A tryptophan at one end of a β-strand is the landmark of this site, which also takes in nearby helices and loops. The target is a helicase-associated domain-containing protein from an unclassified Pseudofrankia, possibly just one domain of it, and the binder is a 93-residue minibinder.

Target sequence: MSAPPDPAAEAEAAEFERGLHAIRVHAAGHGTTEVPHGYVDESGFPLAVWVAVQREAHLEQRLGDARRAALVRLPGWRWLWRLSARLDRCDLLRPHSELENDSSQAR

Starting binder: SDFDLSKSVRFDVDKDRSRATASFKHRLGGLSLYIRVTASEDGSPLIVDVIPLDGRPPSDEDFRRVRRVLRRNERVLRRLGRRARRRLRRARQ

The two are predicted to dock like this:
Amino acid sequence: MSAPPDPAAEAEAAEFERGLHAIRVHAAGHGTTEVPHGYVDESGFPLAVWVAVQREAHLEQRLGDARRAALVRLPGWRWLWRLSARLDRCDLLRPHSELENDSSQAR
Amino acid sequence: SDFDLSKSVRFDVDKDRSRATASFKHRLGGLSLYIRVTASEDGSPLIVDVIPLDGRPPSDEDFRRVRRVLRRNERVLRRLGRRARRRLRRARQ
């Protein structure tokens, strides 16, 4: 007897797909996947929050490979801007050019 | 300190690279920031990464604000680094 489908997993997948659709529509209309702070799109989808959730999941290595691949295909998608400092010198380093690559995760 | 860390700090250990991190979110003005303190086993200087979660690049003013906050809270960041390093030592033996 096989296990039944997991409704919670299906709902979570649907939520990701809704956000992915929303960011694709945004990019098509604005020429970029950059999203203003707090932005909610025309349909009432909280796109800025959704983007931040994906970035946080990526930073914490909780974002699956398929979802990561879908996001990096977006035009102009960037995972993060990073500002780094060494505490023994108390200097803030200039930002590295952090593209949709794994530089912050690989280190 | 400017940070409220009582319930929001995540610790992670990377045994393959002999590193551990303490991570938390912080709001600075209008920015939502992810802050990560990285500690290595060998006592190398702590690295603090500040990562805006918003969809735009930081401005020069944002850099200045972040620098000020890091300097003001150095003691807290060093304490987090020591906690992360302790986790790394426990995971390795």
């Amino acid at each position: 007897m096989s296990a039944p489908p997991d409704p919670a997993a299906e709902a979570e997948a649907a939520e990701f797909e809704r956000g992915l659709h929303a960011i694709r529509v945004h990019a098509a209309g604005h020429g970029t996947t950059e999203v203003p702070h707090g932005y909610v799109d025309e349909s009432g989808f909280p796109l800025a929050v959704w983007v931040a959730v994906q970035r946080e999941a990526h930073l914490e290595q909780r974002l699956g490979d398929a979802r990561r691949a879908a996001l990096v295909r977006l035009p102009g998608w960037r995972w993060l801007w990073r500002l780094s400092a060494r505490l023994d010198r108390c200097d803030l380093l200039r930002p590295h050019s952090e593209l949709e690559n794994d530089s912050s995760q690989a280190r | 300190s400017d940070f409220d860390l009582s319930k929001s700090v995540r610790f992670d250990v990377d045994k393959d690279r002999s590193r551990a991190t303490a991570s938390f979110k912080h709001r600075l003005g209008g920015l939502s920031l992810y802050i990560r303190v990285t500690a290595s086993e060998d006592g190398s200087p702590l690295i603090v990464d500040v990562i805006p979660l918003d969809g735009r690049p930081p401005s020069d003013e944002d850099f200045r604000r972040v620098r000020r906050v890091l300097r003001r809270n150095e003691r807290v960041l060093r304490r987090l680094g020591r906690r992360a390093r302790r986790r790394l030592r426990r995971a390795r033996q």

All structures and all shifts in binding described here come from computation, and none has been checked by experiment. Each candidate is compared with the reference, the best design so far, beginning with the starting binder. Mutations always refer to the binder, and target residues are identified as such.

What does Arg17→Phe/Gly55→Ile do? Both are loop positions: Arg17 grazes target Ala106, and Gly55 lies lightly against target Glu34, Val35 and Arg55. The result is a large predicted loss, with no reliable pose. A branched side chain may not fit where glycine sits, though either mutation could be responsible.

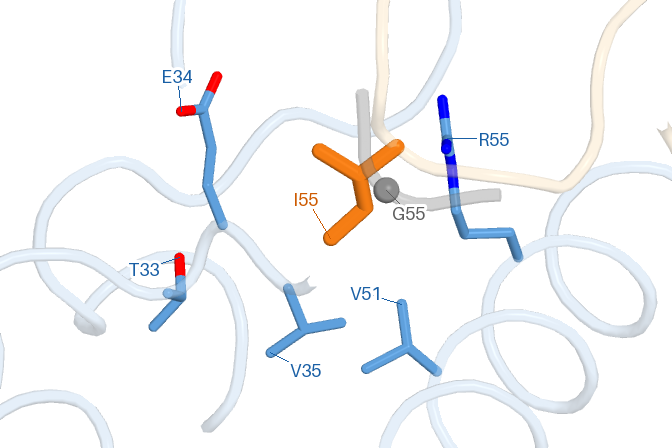
Gly55→Ile near target Glu34, Val35 and Arg55, with the old side chain gray, the new one orange and target residues blue. Here and below, any dashes link polar atoms that lie close in one sampled model; some don't hold up in repeat predictions, and the text doesn't count them.

How does Arg17→Leu/Glu74→Leu fare? Arg17 skims target Ala106, while helical Glu74 just reaches target Leu87 and Cys90. The candidate ranks about level, and the reference stays. Leu17 makes no lasting contact and Leu74 rests on target Cys90, but binder Tyr34 loses its hydrogen bond to target Glu60, so small changes may cancel.

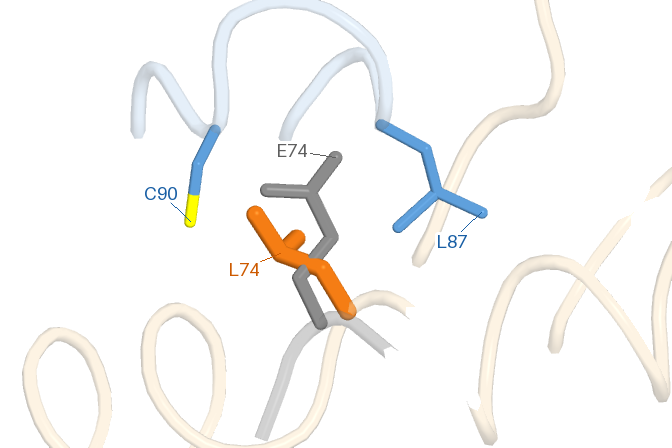
Glu74→Leu beside target Leu87 and Cys90.

What about Arg36→Lys/Pro52→Ser? These are strand positions, with Arg36 brushing target Leu59 and Gln105, and Pro52 lying against target Trp81. The pair is computed to be unfavorable, and its pose is uncertain. Small, polar serine may cover the tryptophan poorly, but its effect cannot be separated from lysine's.

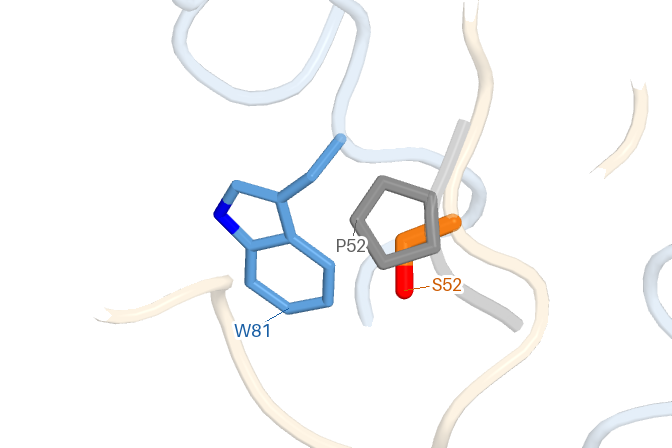
Pro52→Ser beside target Trp81.

Where does Arg10→Gln/Leu53→Ile lead? Arg10, on the first strand, forms a salt bridge with target Glu60, and the loop residue Leu53 nestles against target Ala52 and Arg55. This candidate ranks worse and cannot be placed with confidence. Glutamine gives up the charge pairing and isoleucine branches closer to the backbone, so either may contribute.

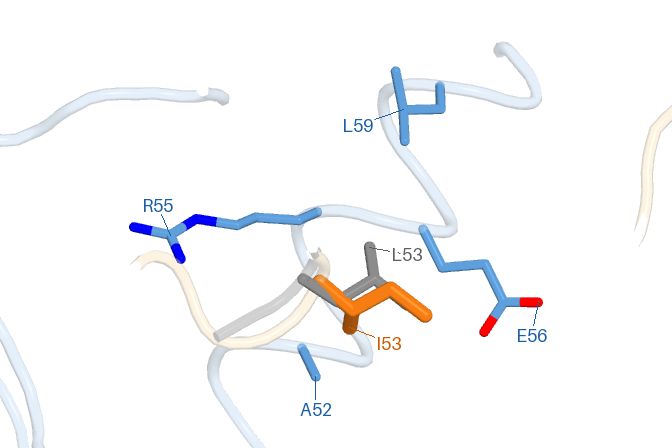
Leu53→Ile, laid onto the earlier design's pose, near target Ala52, Arg55, Glu56 and Leu59.

What follows from Asp54→Ala/Arg78→Lys? Asp54, in the same loop, hydrogen-bonds to target His37, while helical Arg78 bonds to the backbone of target Leu87. A predicted loss follows, without a dependable pose. Alanine has no polar side chain and lysine has a shorter reach than arginine, which could weaken both contacts.

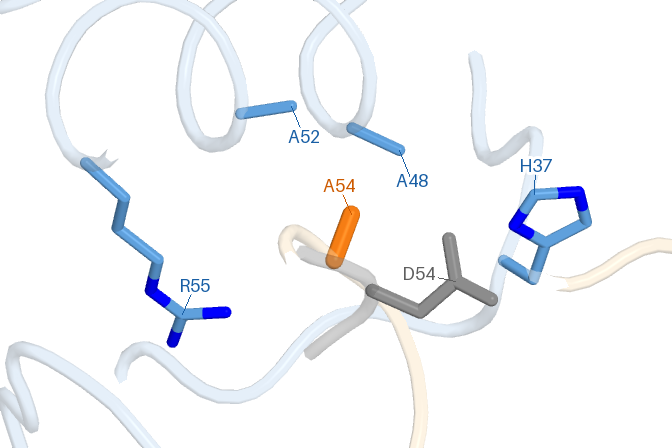
Asp54→Ala near target His37, Ala48 and Arg55.

How does Ile47→Glu/Arg56→Gly compare? Ile47, on the fourth strand, leans on target Arg86, and the loop residue Arg56 grazes target Val35, His37 and Trp81. The pair is computed to be favorable and becomes the reference. Glu47 still leans on target Arg86, a suitable charge match although no salt bridge appears. Gly56 may let the loop settle: a backbone hydrogen bond to target Arg55 passes from binder Asp54 to Gly55, and Asp54 reaches target Ala48.

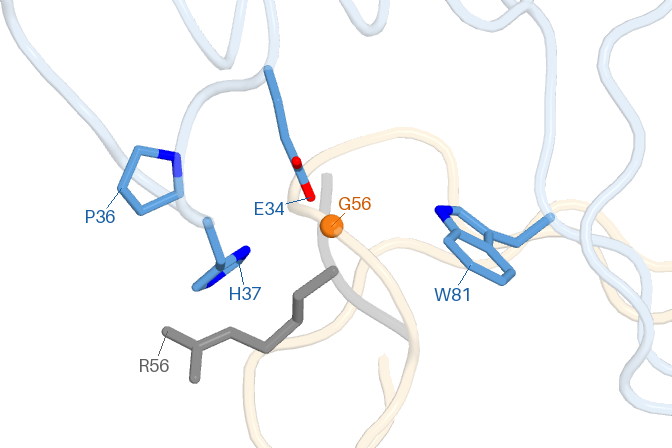
Arg56→Gly near target Glu34, His37 and Trp81.

What happens with Tyr34→Trp/Glu74→Asp? Tyr34, on the third strand, covers target Glu56, Leu59 and Glu60, while Glu74 now touches target Leu92. The candidate ranks worse. Trp34 misses target Glu56, Asp74 makes only faint contacts, and binder Arg10 loses its salt bridge. The larger ring may disturb the fit along this target helix.

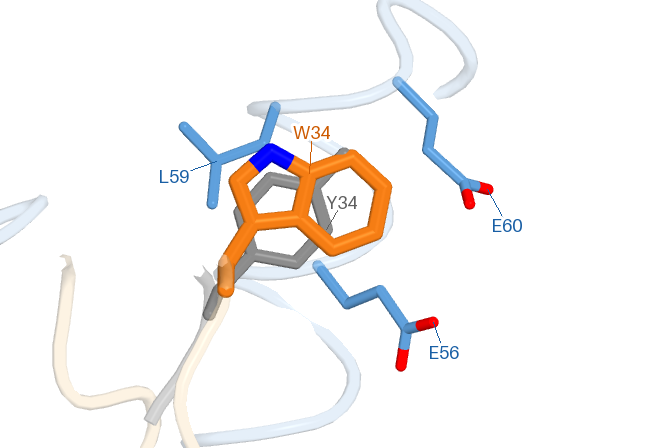
Tyr34→Trp beside target Glu56, Leu59 and Glu60.

What comes of Leu53→Ser/Leu70→Met/Arg78→Glu? Leu53 sits against target Ala52, Arg55 and Glu56, while helical Leu70 and Arg78 meet target Leu93 and Leu87, respectively. The predicted loss is large, and no trustworthy pose emerges. Serine probably leaves leucine's space unfilled, but three simultaneous mutations obscure the cause.

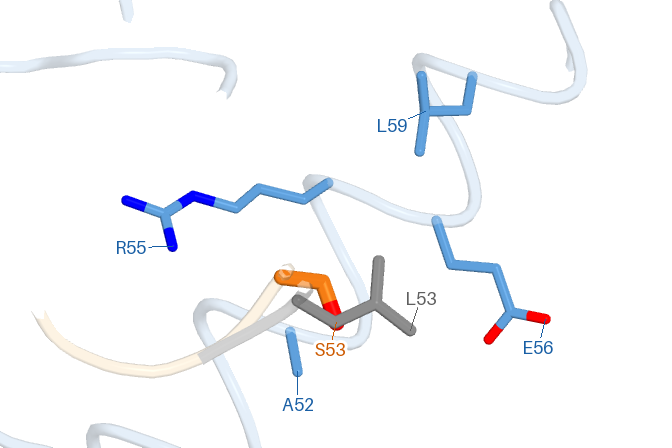
Leu53→Ser, laid onto the earlier design's pose, near target Ala52, Arg55 and Glu56.

What is the effect of Phe63→His/Val66→Ile? Both helix residues rest on target Leu83, and Phe63 also meets target Pro95. A predicted gain makes this the new reference. His63 keeps only the leucine contact, Ile66 barely reaches it, and binder Pro52 now joins them there. These contacts do not readily explain the gain.

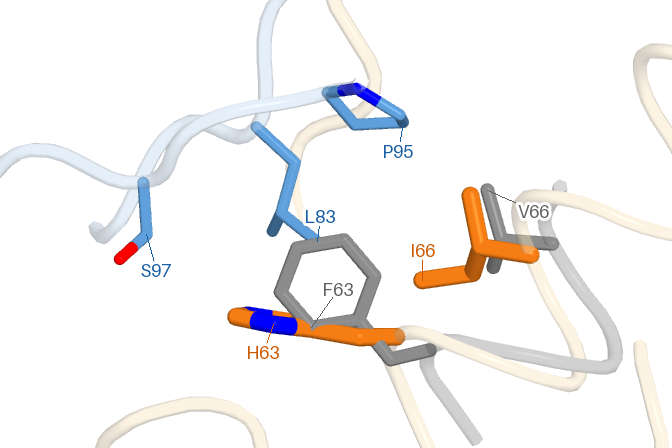
Phe63→His/Val66→Ile near target Leu83 and Pro95.

How does Pro52→Ile/Leu53→Ile turn out? Pro52 now lies on target Leu83, and Leu53 on target Ala52, Arg55 and Glu56. The candidate ranks far worse. Ile52 adds a backbone hydrogen bond with target Trp81, but Ile53 misses target Glu56, and binder Asp54 loses contacts with target His37 and Gly38. The altered branching at 53 may unsettle the loop.

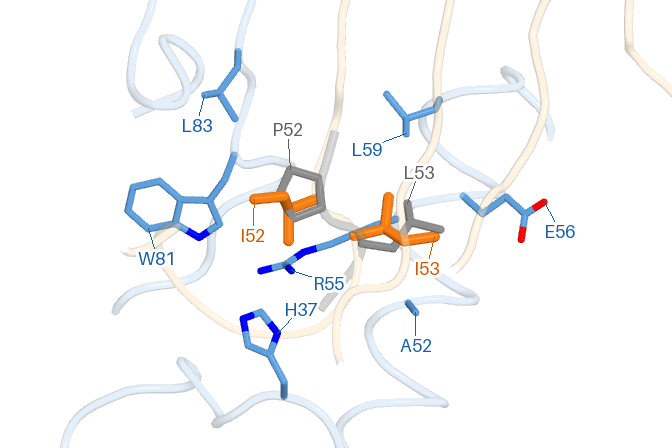
Pro52→Ile/Leu53→Ile near target Arg55, Glu56, Trp81 and Leu83.

What does Ile51→Leu/Arg67→Ile bring? Ile51, on the fourth strand, fits among target Leu59, Leu80 and Arg82, while helical Arg67 skims target Leu92. The combination is computed to be unfavorable. Leu51 no longer reaches target Leu59, and Ile67 has no stable partner. Isoleucine's shape and preference for strands may both matter at 51.

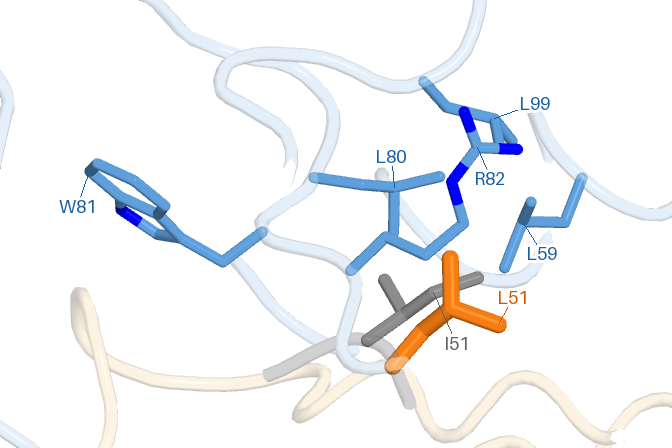
Ile51→Leu near target Leu59, Leu80 and Arg82.

What about Ile51→Tyr/Gly55→Glu? Ile51 has the same three partners, and the backbone of Gly55 bonds to target Arg55. Here the predicted loss is large. Tyr51 keeps all three contacts and Glu55 bonds to target His37, but binder Leu31 and Asp54 lose contacts with that histidine. The new side chain at 55 may crowd its neighbors, though tyrosine's bulk could also count.

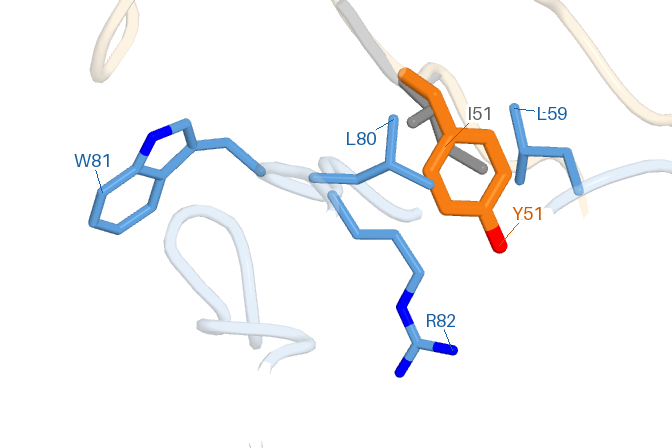
Ile51→Tyr near target Leu59, Leu80 and Arg82.

Where does Lys7→Ala/Pro52→Ile stand? Lys7, in a loop, has no regular target partner, and Pro52 rests on target Leu83. This candidate ranks better and takes over as the reference. Ala7 stays out of contact, while Ile52 lies against target Trp81 and bonds to its backbone. Unlike proline, isoleucine has a backbone NH, which plausibly extends the strand pairing. Binder Gly56 also gains a backbone bond with target Val35, although Asp54 loses some contacts with target His37 and Gly38.

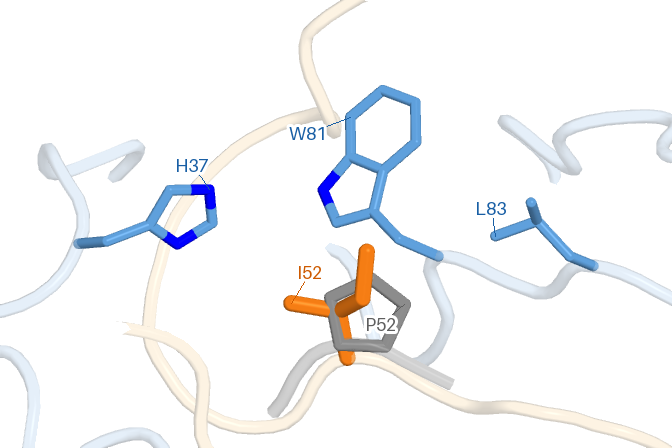
Pro52→Ile near target His37, Trp81 and Leu83.

How does Asp16→Ser/Leu53→Ile fare? The loop residue Asp16 has no lasting target contact, whereas Leu53 spans target Ala52, Arg55 and Glu56. The pair is computed to be strongly unfavorable. Ser16 remains out of contact, Ile53 keeps only target Arg55, and binder Arg10 loses its salt bridge. Isoleucine at 53 is the likelier cause, since it is also what accompanied Ile52 in the earlier loss.

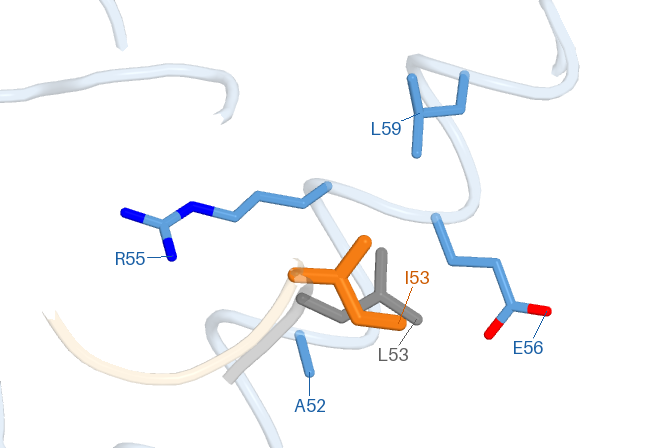
Leu53→Ile near target Ala52, Arg55 and Glu56.

What results from Leu46→Pro/Asp54→Asn/Glu74→Arg? Leu46, just before the fourth strand, pairs backbones with target Leu87; Asp54 contacts target His37 and Ala48; and Glu74 grazes target Leu87 and Leu92. The trio gives a predicted gain and is carried forward as the reference. Pro46 preserves the backbone bond, Asn54 rests on target His37 and Ala48, and Arg74 meets target Cys90. Binder Arg67 also gains a salt bridge with target Asp91. A more positive helix may suit this acidic stretch, but no single mutation can be credited.

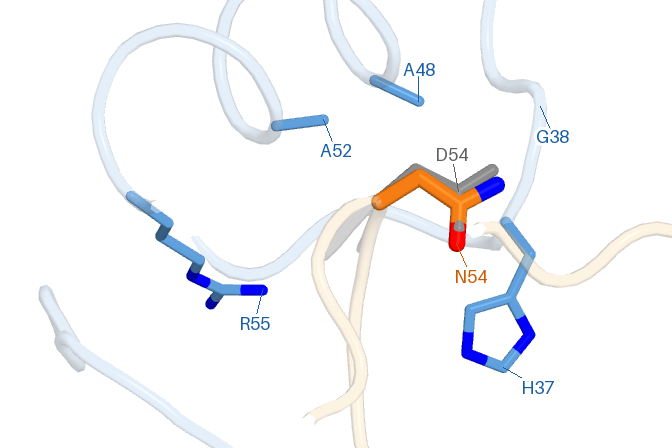
Asp54→Asn near target His37, Gly38 and Ala48.

What does Leu53→Ile/Gly55→Asp do? Leu53 rests on the target helix at Ala52, Arg55 and Glu56, and both old residues make backbone bonds to target Arg55. The candidate ranks far worse, with an unreliable pose. Both mutations may distort the closely fitted loop.

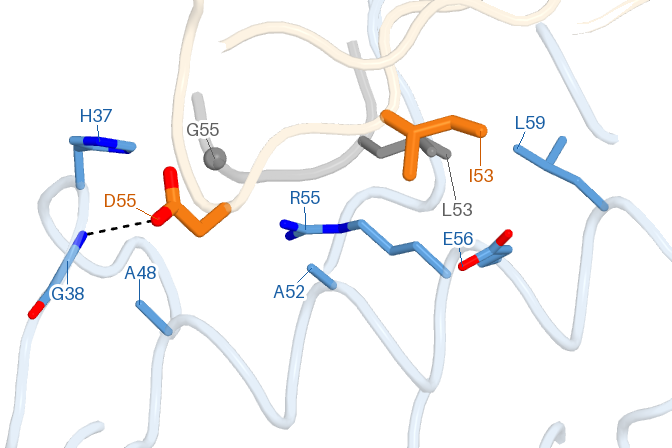
Leu53→Ile/Gly55→Asp near target His37, Ala52, Arg55 and Glu56.

How does Leu53→Asn/Pro57→Lys compare? Leu53 holds those same helix contacts, and Pro57, later in the loop, lies on target Trp81. A large predicted loss results. Lys57 keeps the tryptophan contact, but Asn53 only brushes leucine's partners, and binder Arg10 parts from target Glu60. A polar amide seems a poor substitute for leucine, and losing proline may also loosen the loop.

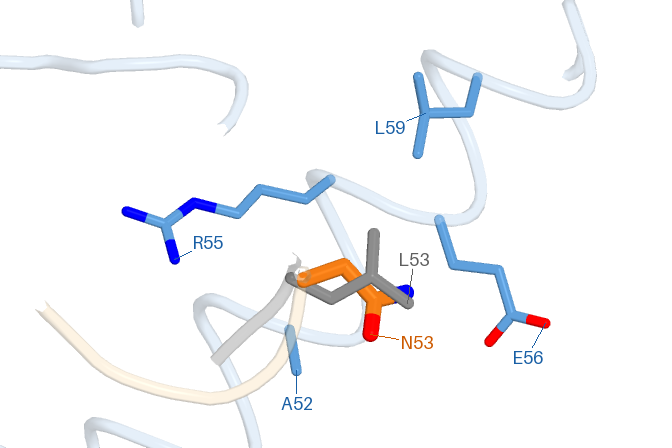
Leu53→Asn near target Ala52, Arg55 and Glu56.

What happens with Arg19→Gln/Gly56→Arg? Arg19, on the second strand, has no consistent target partner, while Gly56 makes backbone bonds with target Val35 and His37. This is computed to be highly unfavorable. Gln19 stays out of contact, Arg56 loses both bonds, and binder Gly55 loses its bond to target Arg55. Glycine probably allows a close backbone approach that arginine hinders.

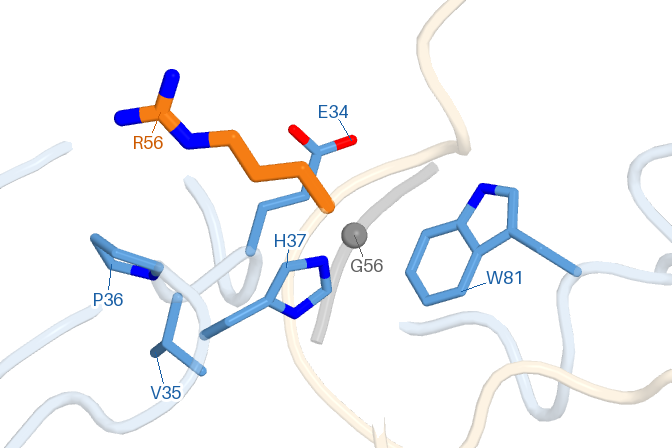
Gly56→Arg near target Val35, His37 and Trp81.

What comes of Glu41→Ala/Gly56→Arg? The loop residue Glu41 makes no persistent target contact, and Gly56 bonds to target Val35 and His37. The candidate ranks far worse, and its placement is uncertain. Two large predicted losses with different partner mutations point to arginine at 56 as the cause.

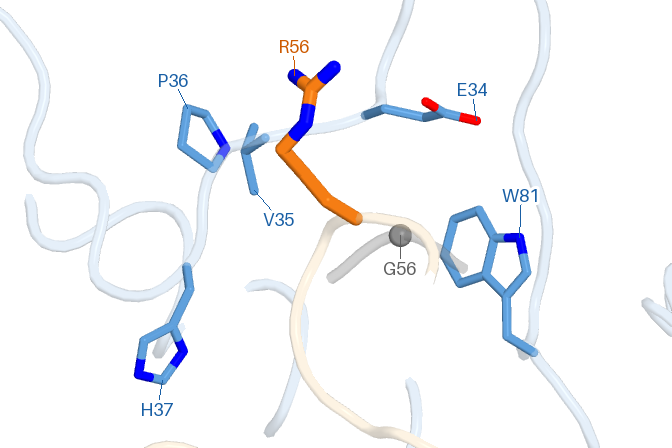
Gly56→Arg near target Glu34, Val35 and His37.

The best design overall is the reference reached with Leu46→Pro/Asp54→Asn/Glu74→Arg, which also carries Ile47→Glu/Arg56→Gly, Phe63→His/Val66→Ile and Lys7→Ala/Pro52→Ile. It ranks far better than the starting binder, and its interface is predicted with confidence.

Final binder: SDFDLSASVRFDVDKDRSRATASFKHRLGGLSLYIRVTASEDGSPPEVDVIILNGGPPSDEDHRRIRRVLRRNRRVLRRLGRRARRRLRRARQ

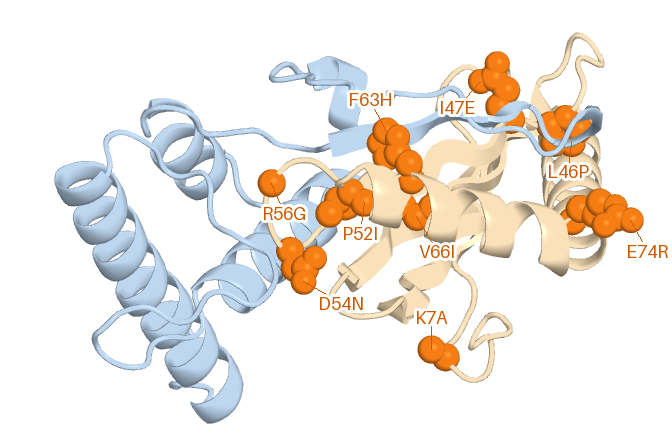
The whole final complex, with the target pale blue, the binder pale orange and side chains that differ from the start as orange spheres.

The predictions favor a binder whose residues 46, 48, 50 and 52 pair backbones with target Leu87, Ala85, Leu83 and Trp81. Along that strand, they prefer isoleucine at 51, among target Leu59, Leu80 and Arg82, and at 52, where it offers both a backbone NH and a hydrophobic surface for the tryptophan. The following loop does best with leucine at 53 against the target helix, asparagine at 54 beside target His37, and glycines at 55 and 56 for backbone hydrogen bonds.

Around this core, the favored design sets Arg10 and Lys25 against target Glu60 and Glu56, with Tyr34 covering both, and pairs Arg67 with target Asp91. Although most evidence comes from combined mutations, the predictions argue against isoleucine or small polar residues at 53, leucine or tyrosine at 51, tryptophan at 34, bulky or acidic side chains at 55, and arginine at 56.